Tuning a nanobody against a DUF5615 protein

The target is a DUF5615 domain-containing protein from the Parcubacteria group. Its site spans helices, strands and loops, with hydrophobic side chains lying among charged ones.

Target sequence: MIAIIDEDLPRKLGGSLKKLGWGIKDVRDFGLGGKPDKEIISFAKECKAVLFSSDKDFANISKYPPKDYYGIVILDFPNEVSTDFIMEETERDLVKISPEDFKGNLIIIEPGKIRIRK

Starting nanobody: QVQLVESGGGLVQAGGSLRLSCAASGRTSSINLMAWFRQAPGKEREFVAAVFRSGFTFYADSVKGRFTISRDNAKNTVFLQMNSLKPEDTAVYYCAADTADDPNGPGGLPLYWGQGTQVTVSS

Co-folded model of the target and the binder:
């Protein structure tokens, strides 16, 4: 599985996902930093990859219907939590999600909670 | 595996044009992303442009409007047309590729790389 790391997420999240067996592409390495959200999600689609972001605009199902993509994961954490907490929680939650549950779905990860919109 | 060979580099005056080519061989049917990166002396390697098998393209802001990436899927070749060249475009240009089934290069960069071709733009 391939994860696209959006620029609003820490680079070191990629390292955590690699430990889980993910292939990683960070948008900052492909000249996509600062680009419109449409370009970022198009890159993820072309890679047949799961998009990881904290930008809730990607959770707008009218604008980005999940069935058109290979998975959209939103990390929805309060601003005051540490990067380490976000990474630990995300790692723990991703282990609980079957690989087949990403494609065509919107997944929202919050403190202590996973929501999957099919 | 995949081998990539660049050609078309050289010396050109500012305002001029060059066309780079990169031929892929080996397990080419699995290649999805083909890209150009460049590295100037004393600088980090930077992204220039990419094209997917689908024809979808994207560019670094510094080259947008001046450079055009294209590919010939039948010949497994990617091209970079560089127009309106500037001295700051001087670099070694690297062809890079990823497969659809194993995109894992160091740090998430493309897995396969060419040896590079020098482009020098004089004022």
């Amino acid at each position: 599985m391939i994860a696209i790391i959006d620029e609003d997420l820490p680079r070191k999240l990629g390292g955590s996902l690699k430990k889980l067996g993910w292939g990683i592409k960070d948008v900052r390495d492909f000249g996509l930093g600062g680009k419109p959200d449409k370009e970022i999600i198009s890159f993820a689609k072309e890679c047949k990859a799961v998009l990881f972001s904290s930008d809730k605009d990607f959770a707008n199902i009218s604008k980005y219907p999940p069935k058109d993509y290979y998975g959209i994961v939103i990390l929805d954490f309060p601003n005051e939590v540490s990067t380490d907490f976000i990474m630990e929680e995300t790692e723990r939650d991703l282990v609980k999600i079957s690989p087949e549950d990403f494609k065509g779905n919107l997944i929202i990860i919050e403190p202590g909670k996973i929501r999957i919109r099919k | 595996q995949v081998q990539l060979v660049e050609s078309g580099g050289g010396l050109v005056q500012a305002g001029g044009s060059l066309r780079l080519s990169c031929a892929a061989s080996g397990r080419t049917s699995s290649i999805n992303l083909m890209a150009w990166f460049r590295q100037a002396p004393g600088k980090e390697r930077e992204f220039v442009a990419a094209v997917f098998r689908s024809g979808f393209t994207f560019y670094a802001d510094s080259v947008k409007g001046r450079f055009t990436i294209s590919r010939d899927n039948a010949k497994n070749t990617v091209f970079l047309q560089m127009n309106s060249l500037k001295p700051e475009d001087t670099a070694v240009y690297y062809c890079a590729a990823d497969t659809a089934d194993d995109p894992n290069g160091p740090g998430g960069l493309p897995l396969y790389w060419g040896q590079g071709t020098q482009v020098t733009v004089s004022s």

Numbering is sequential along each chain, not by an antibody scheme. All structures and effects on binding are a prediction model's estimates, presumably reasonable but not measured.

At the start, the nanobody's F47, F52 and F58 cover a patch around target F30, L32 and F43, while its D61 and D98 form salt bridges with target K35 and K25. Each trial changes the template, meaning the best nanobody so far.

Trial 1 changes L to Y at position 33, in CDR1, and is predicted to diminish binding greatly. The leucine only grazes target K25 and F30, yet with tyrosine the nanobody cannot be placed reliably. There may be no room for a rigid ring.

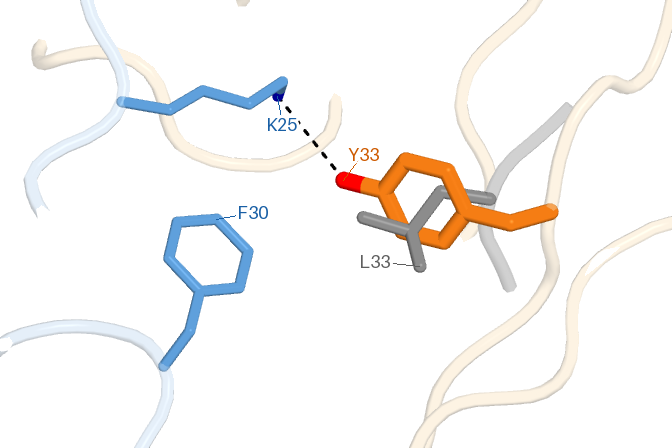
L to Y at position 33, with the old side chain gray, the new one orange, and target K25 and F30 blue. Here and below, any dashes link polar atoms that lie close in one sampled model; the text follows the consensus of the predictions, so the two can differ.

Trial 2 combines F to M at position 52, Y to S at 59, G to I at 108 and P to Y at 110. It ranks far worse. In the template, F52 rests on target F43, E46 and C47, and P110 on target F30. Disturbing these contacts may be costly, but the variant gives no dependable structure to check.

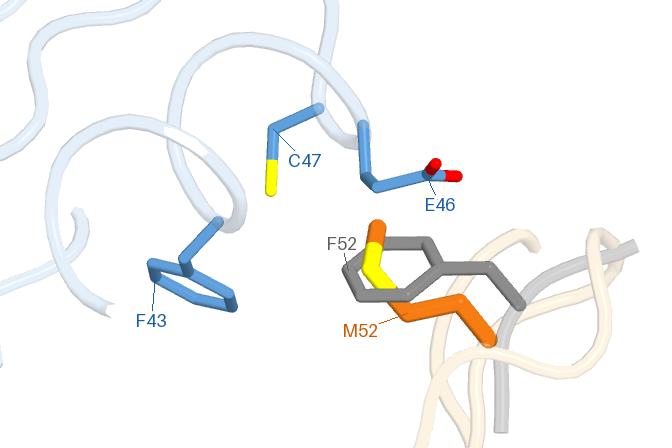
F to M at position 52, beside target F43, E46 and C47.

Trial 3 changes F to L at position 58, G to D at 108 and L to N at 109, and is predicted to boost binding. In CDR2, the smaller L58 keeps target L32 and F43 but gives up F30. In CDR3, D108 skims target G21 to G23, and residue 109 moves from target D29 to I2. The whole nanobody shifts, and no single change can take the credit. This becomes the template.

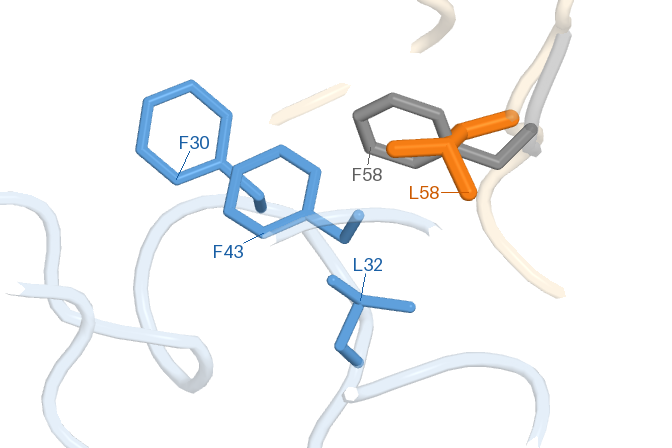
F to L at position 58, with target F30, L32 and F43.

Trial 4, G to Y at position 105 in CDR3, is predicted to be neutral. Neither residue has a lasting contact with the target, and the template keeps glycine.

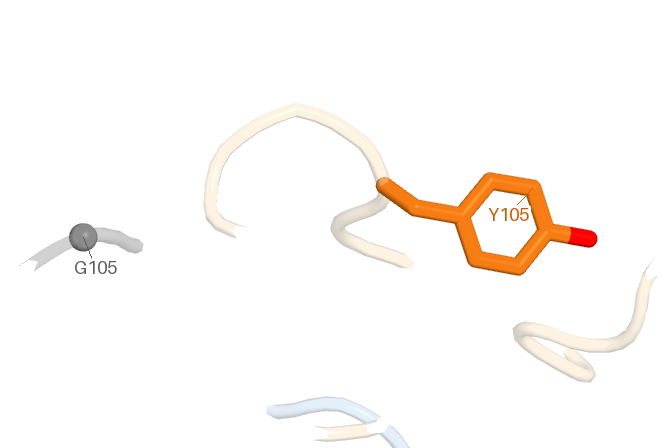
G to Y at position 105, with the old binder laid onto the new pose and no target residue near enough to draw.

Trial 5 makes F to Y at position 52, L to M at 58 and D to E at 108, a set predicted to be very damaging. The changes look conservative, but no trustworthy complex emerges. One possibility is that the added hydroxyl fits poorly where F52 meets target F43, E46 and C47.

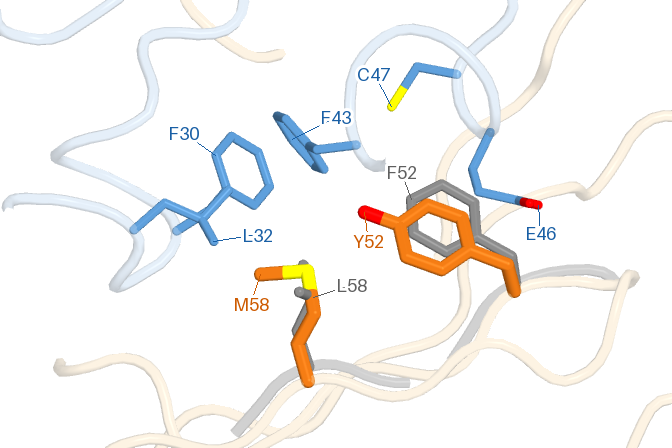
F to Y at position 52 and L to M at 58, with target F30, L32, F43, E46 and C47.

In trial 6, D to S at position 108 ranks about the same. Both side chains only brush the target around G21 to G23, suggesting that the charge matters little in this pose. Aspartate stays.

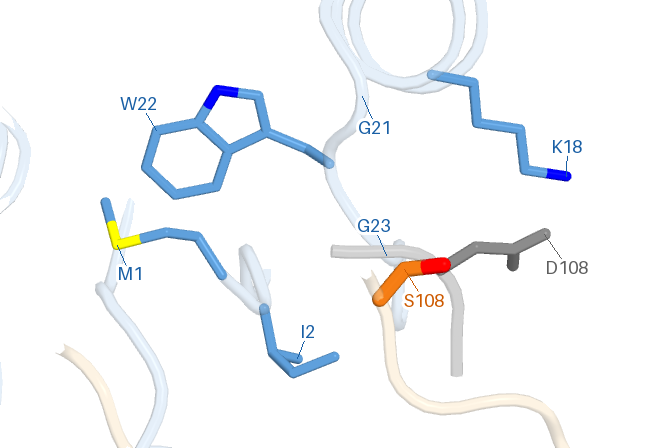
D to S at position 108, near target M1, I2, K18 and G21 to G23.

Trial 7 brings F to Y at position 52, L to S at 58, D to P at 98 and N to A at 109, and is far inferior by the score. Its placement is uncertain. Chemically, proline cannot replace the salt bridge from D98 to target K25, and serine offers little to the hydrophobic target residues L32 and F43.

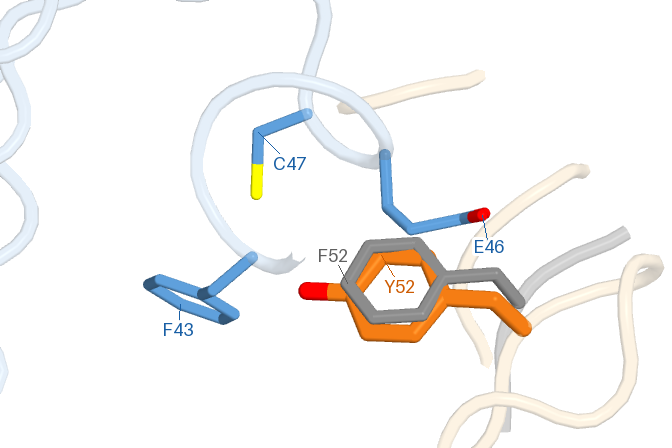
F to Y at position 52, against target F43, E46 and C47.

Trial 8, G to T at position 107, is predicted to be beneficial. The glycine's backbone hydrogen bonds to target G21 and G23 give way to one with target M1. Nearby, nanobody D108 gains a backbone bond to target G23, and D101 gains packing and a salt bridge with target K48. Threonine, being less flexible, may settle CDR3 into a more useful shape. The change joins the template.

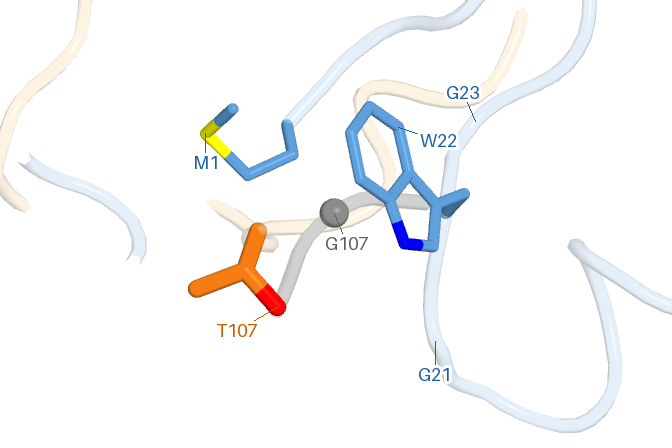
G to T at position 107, with target M1, G21, W22 and G23.

Trial 9 changes F to S at position 56, in CDR2, and is predicted to be tolerated, with no gain. The ring lies against target S42 and E46, whereas serine touches E46 and hydrogen bonds to it, perhaps an even trade. The template keeps phenylalanine.

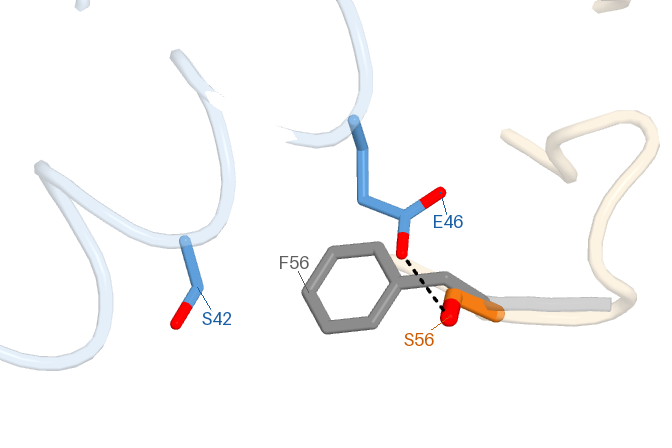
F to S at position 56, beside target S42 and E46.

Trial 10 joins F to M at position 52, F to A at 56, D to K at 108 and N to F at 109. Predicted binding diminishes sharply. M52 no longer reaches target C47, A56 loses target S42, and K108 lacks the backbone bond to target G23. The bridge from D101 to target K48 also goes, and added packing by F109 on target G23 apparently cannot compensate.

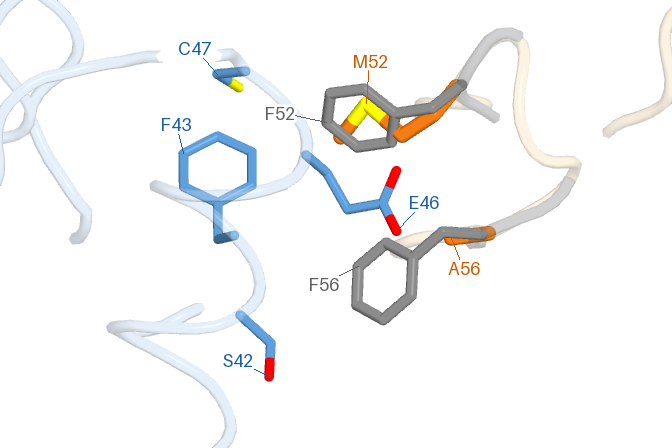
F to M at position 52 and F to A at 56, with target S42, F43, E46 and C47.

In trial 11, D to K at position 101 ranks worse. The salt bridge to target K48 disappears and the lysine lies on target I2 instead, plausibly because like charges repel. Nanobody T107 and D108 lose their backbone bonds too, so one change can unsettle much of a loop.

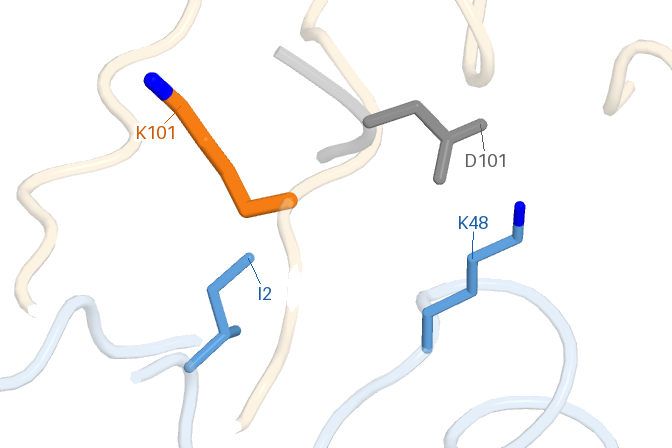
D to K at position 101, with target I2 and K48.

Trial 12 changes G to Y at position 105, T to G at 107 and N to G at 109, and is predicted to be deleterious. Y105 again finds no steady partner, while the glycines give up the bond to target M1 and the packing on target I2. Since the tyrosine is neutral in trial 4, a loop loosened by glycines is the likelier cause.

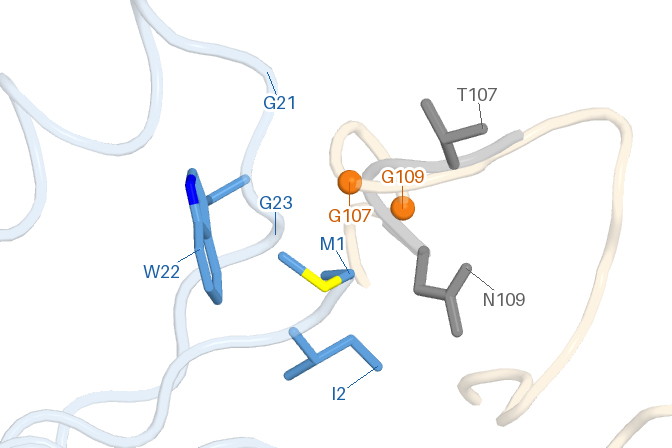
T to G at position 107 and N to G at 109, near target M1, I2 and G21 to G23.

Trial 13 makes L to I at position 58, T to G at 107, N to G at 109 and L to N at 111. It is inferior by the score. I58 keeps the leucine's contacts, but the pose shifts, and CDR3 loses its backbone bonds to target M1 and G23 and its hold on target K48. A new salt bridge from D108 to target K18 seems insufficient to offset this.

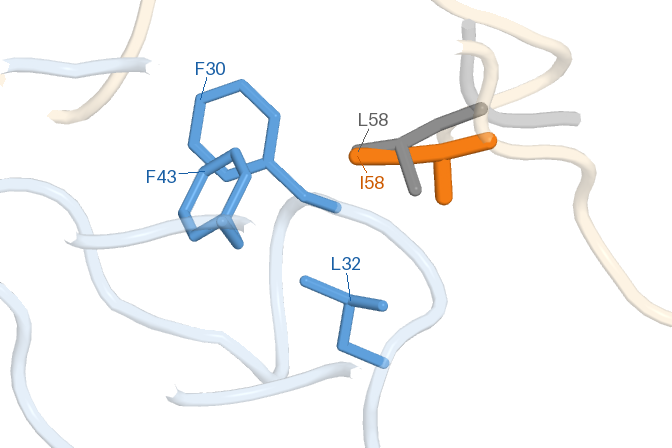
L to I at position 58, with target F30, L32 and F43.

Trial 14 combines L to V at position 33, L to Q at 58, D to A at 101 and L to Y at 111, and ranks far worse. No reliable complex is predicted. Alanine removes the charge that pairs with target K48, and glutamine would put a polar group against target L32 and F43, so either could contribute.

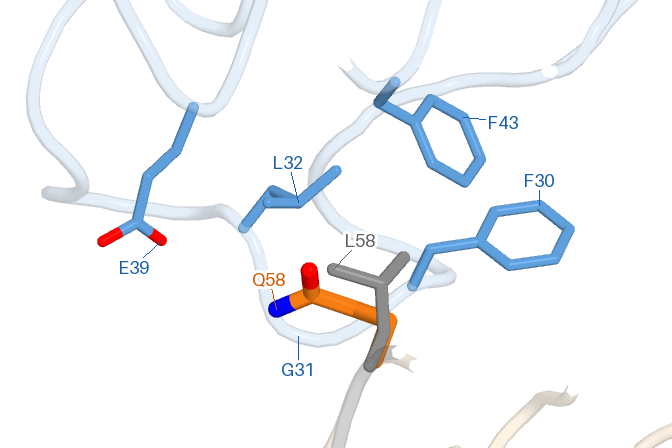
L to Q at position 58, among target F30, G31, L32, E39 and F43.

Trial 15 changes L to M at position 33, A to L at 100, G to Y at 105 and P to M at 110, and is predicted to be advantageous. Where the old residues make little or no contact, M33 now presses on target K25, L100 on target K48 and M110 on target F30. Y105 only grazes target G23. The long carbon stems of lysines can suit such hydrophobic partners.

The pose also shifts. Nanobody T107 moves its backbone bond from target M1 to I24, D108 pairs with target K18, and D101 releases target K48. The gain belongs to the set as a whole, which becomes the template.

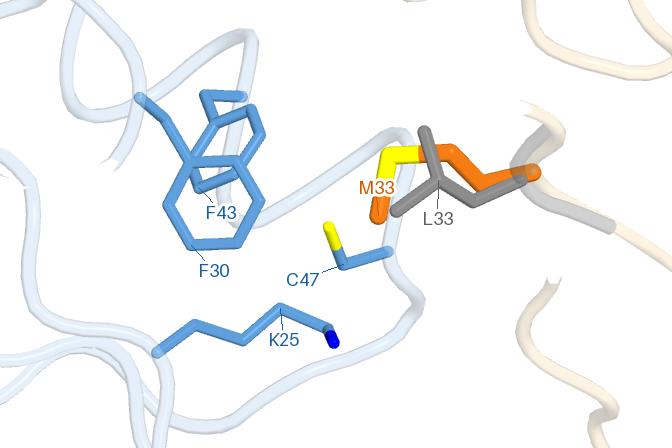
L to M at position 33, with target K25, F30, F43 and C47.

Trial 16, with F to N at position 52, L to M at 58, Y to I at 105 and P to G at 106, is predicted to be strongly deleterious. It removes the ring that meets target F43, E46 and C47, and the proline that leans on target K18 and G21. Lost packing is a plausible cause, though the variant's pose is too uncertain to tell.

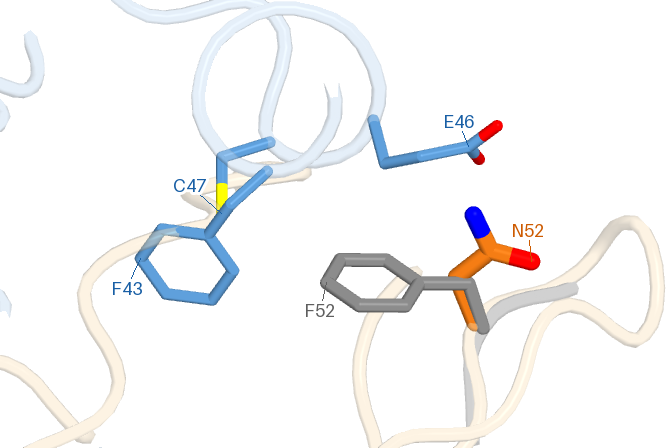
F to N at position 52, with the variant laid onto the earlier design's pose beside target F43, E46 and C47.

Trial 17 makes S to V at position 54, L to I at 58, L to S at 100 and T to P at 107, and ranks far worse. I58 and S100 keep their predecessors' partners. Valine, however, loses the hydrogen bond to target E46, and proline, which has no backbone NH, loses the one to target I24. These losses may explain the drop.

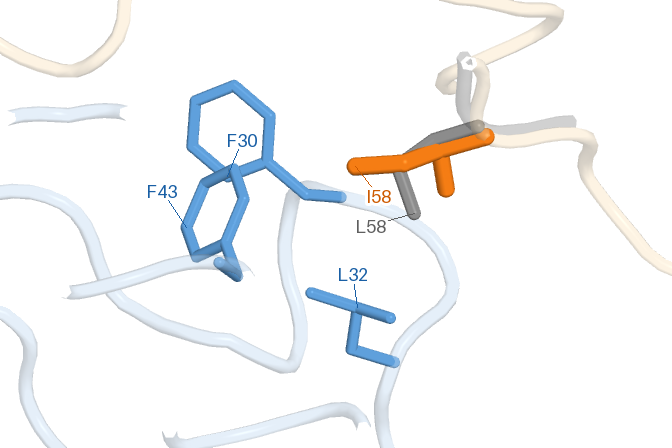
L to I at position 58, beside target F30, L32 and F43.

The best design is that of trial 15, which ranks far better than the start. It carries M33, L58, L100, Y105, T107, D108, N109 and M110, and its interface is predicted with confidence.

Final nanobody: QVQLVESGGGLVQAGGSLRLSCAASGRTSSINMMAWFRQAPGKEREFVAAVFRSGFTLYADSVKGRFTISRDNAKNTVFLQMNSLKPEDTAVYYCAADTLDDPNYPTDNMLYWGQGTQVTVSS

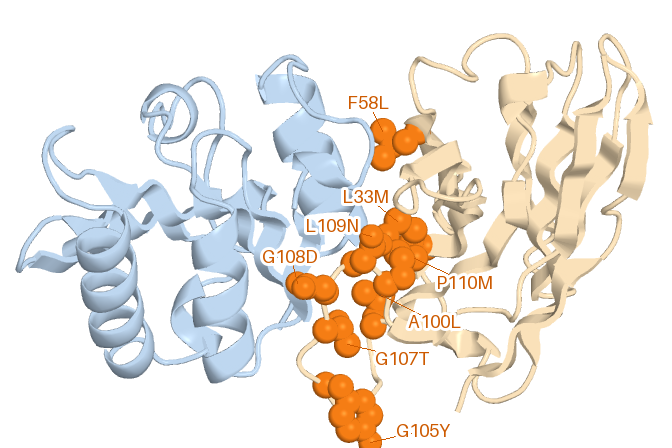
The final complex, with the target pale blue, the nanobody pale orange and side chains that differ from the start as orange spheres.

Against this target, the predictions favor a hydrophobic center: nanobody F37, F47 and M110 on target F30, L58 on target L32 and F43, and F52 on target F43, E46 and C47. Every replacement of F52 ranks far worse, though always alongside other changes. Position 56 accepts serine as well as phenylalanine. Flexible hydrophobic side chains at 33 and 100 appear to suit target K25 and K48.

Around this center, the favored design has a hydrogen bond from S54 to target E46, aspartates at 61, 98 and 108 facing target K35, K25 and K18, and a CDR3 backbone paired with the target strand at I24. The predictions argue against tyrosine at 33 and lysine at 101. Less directly, they also discourage polar residues at 58, glycines at both 107 and 109, and proline at 107.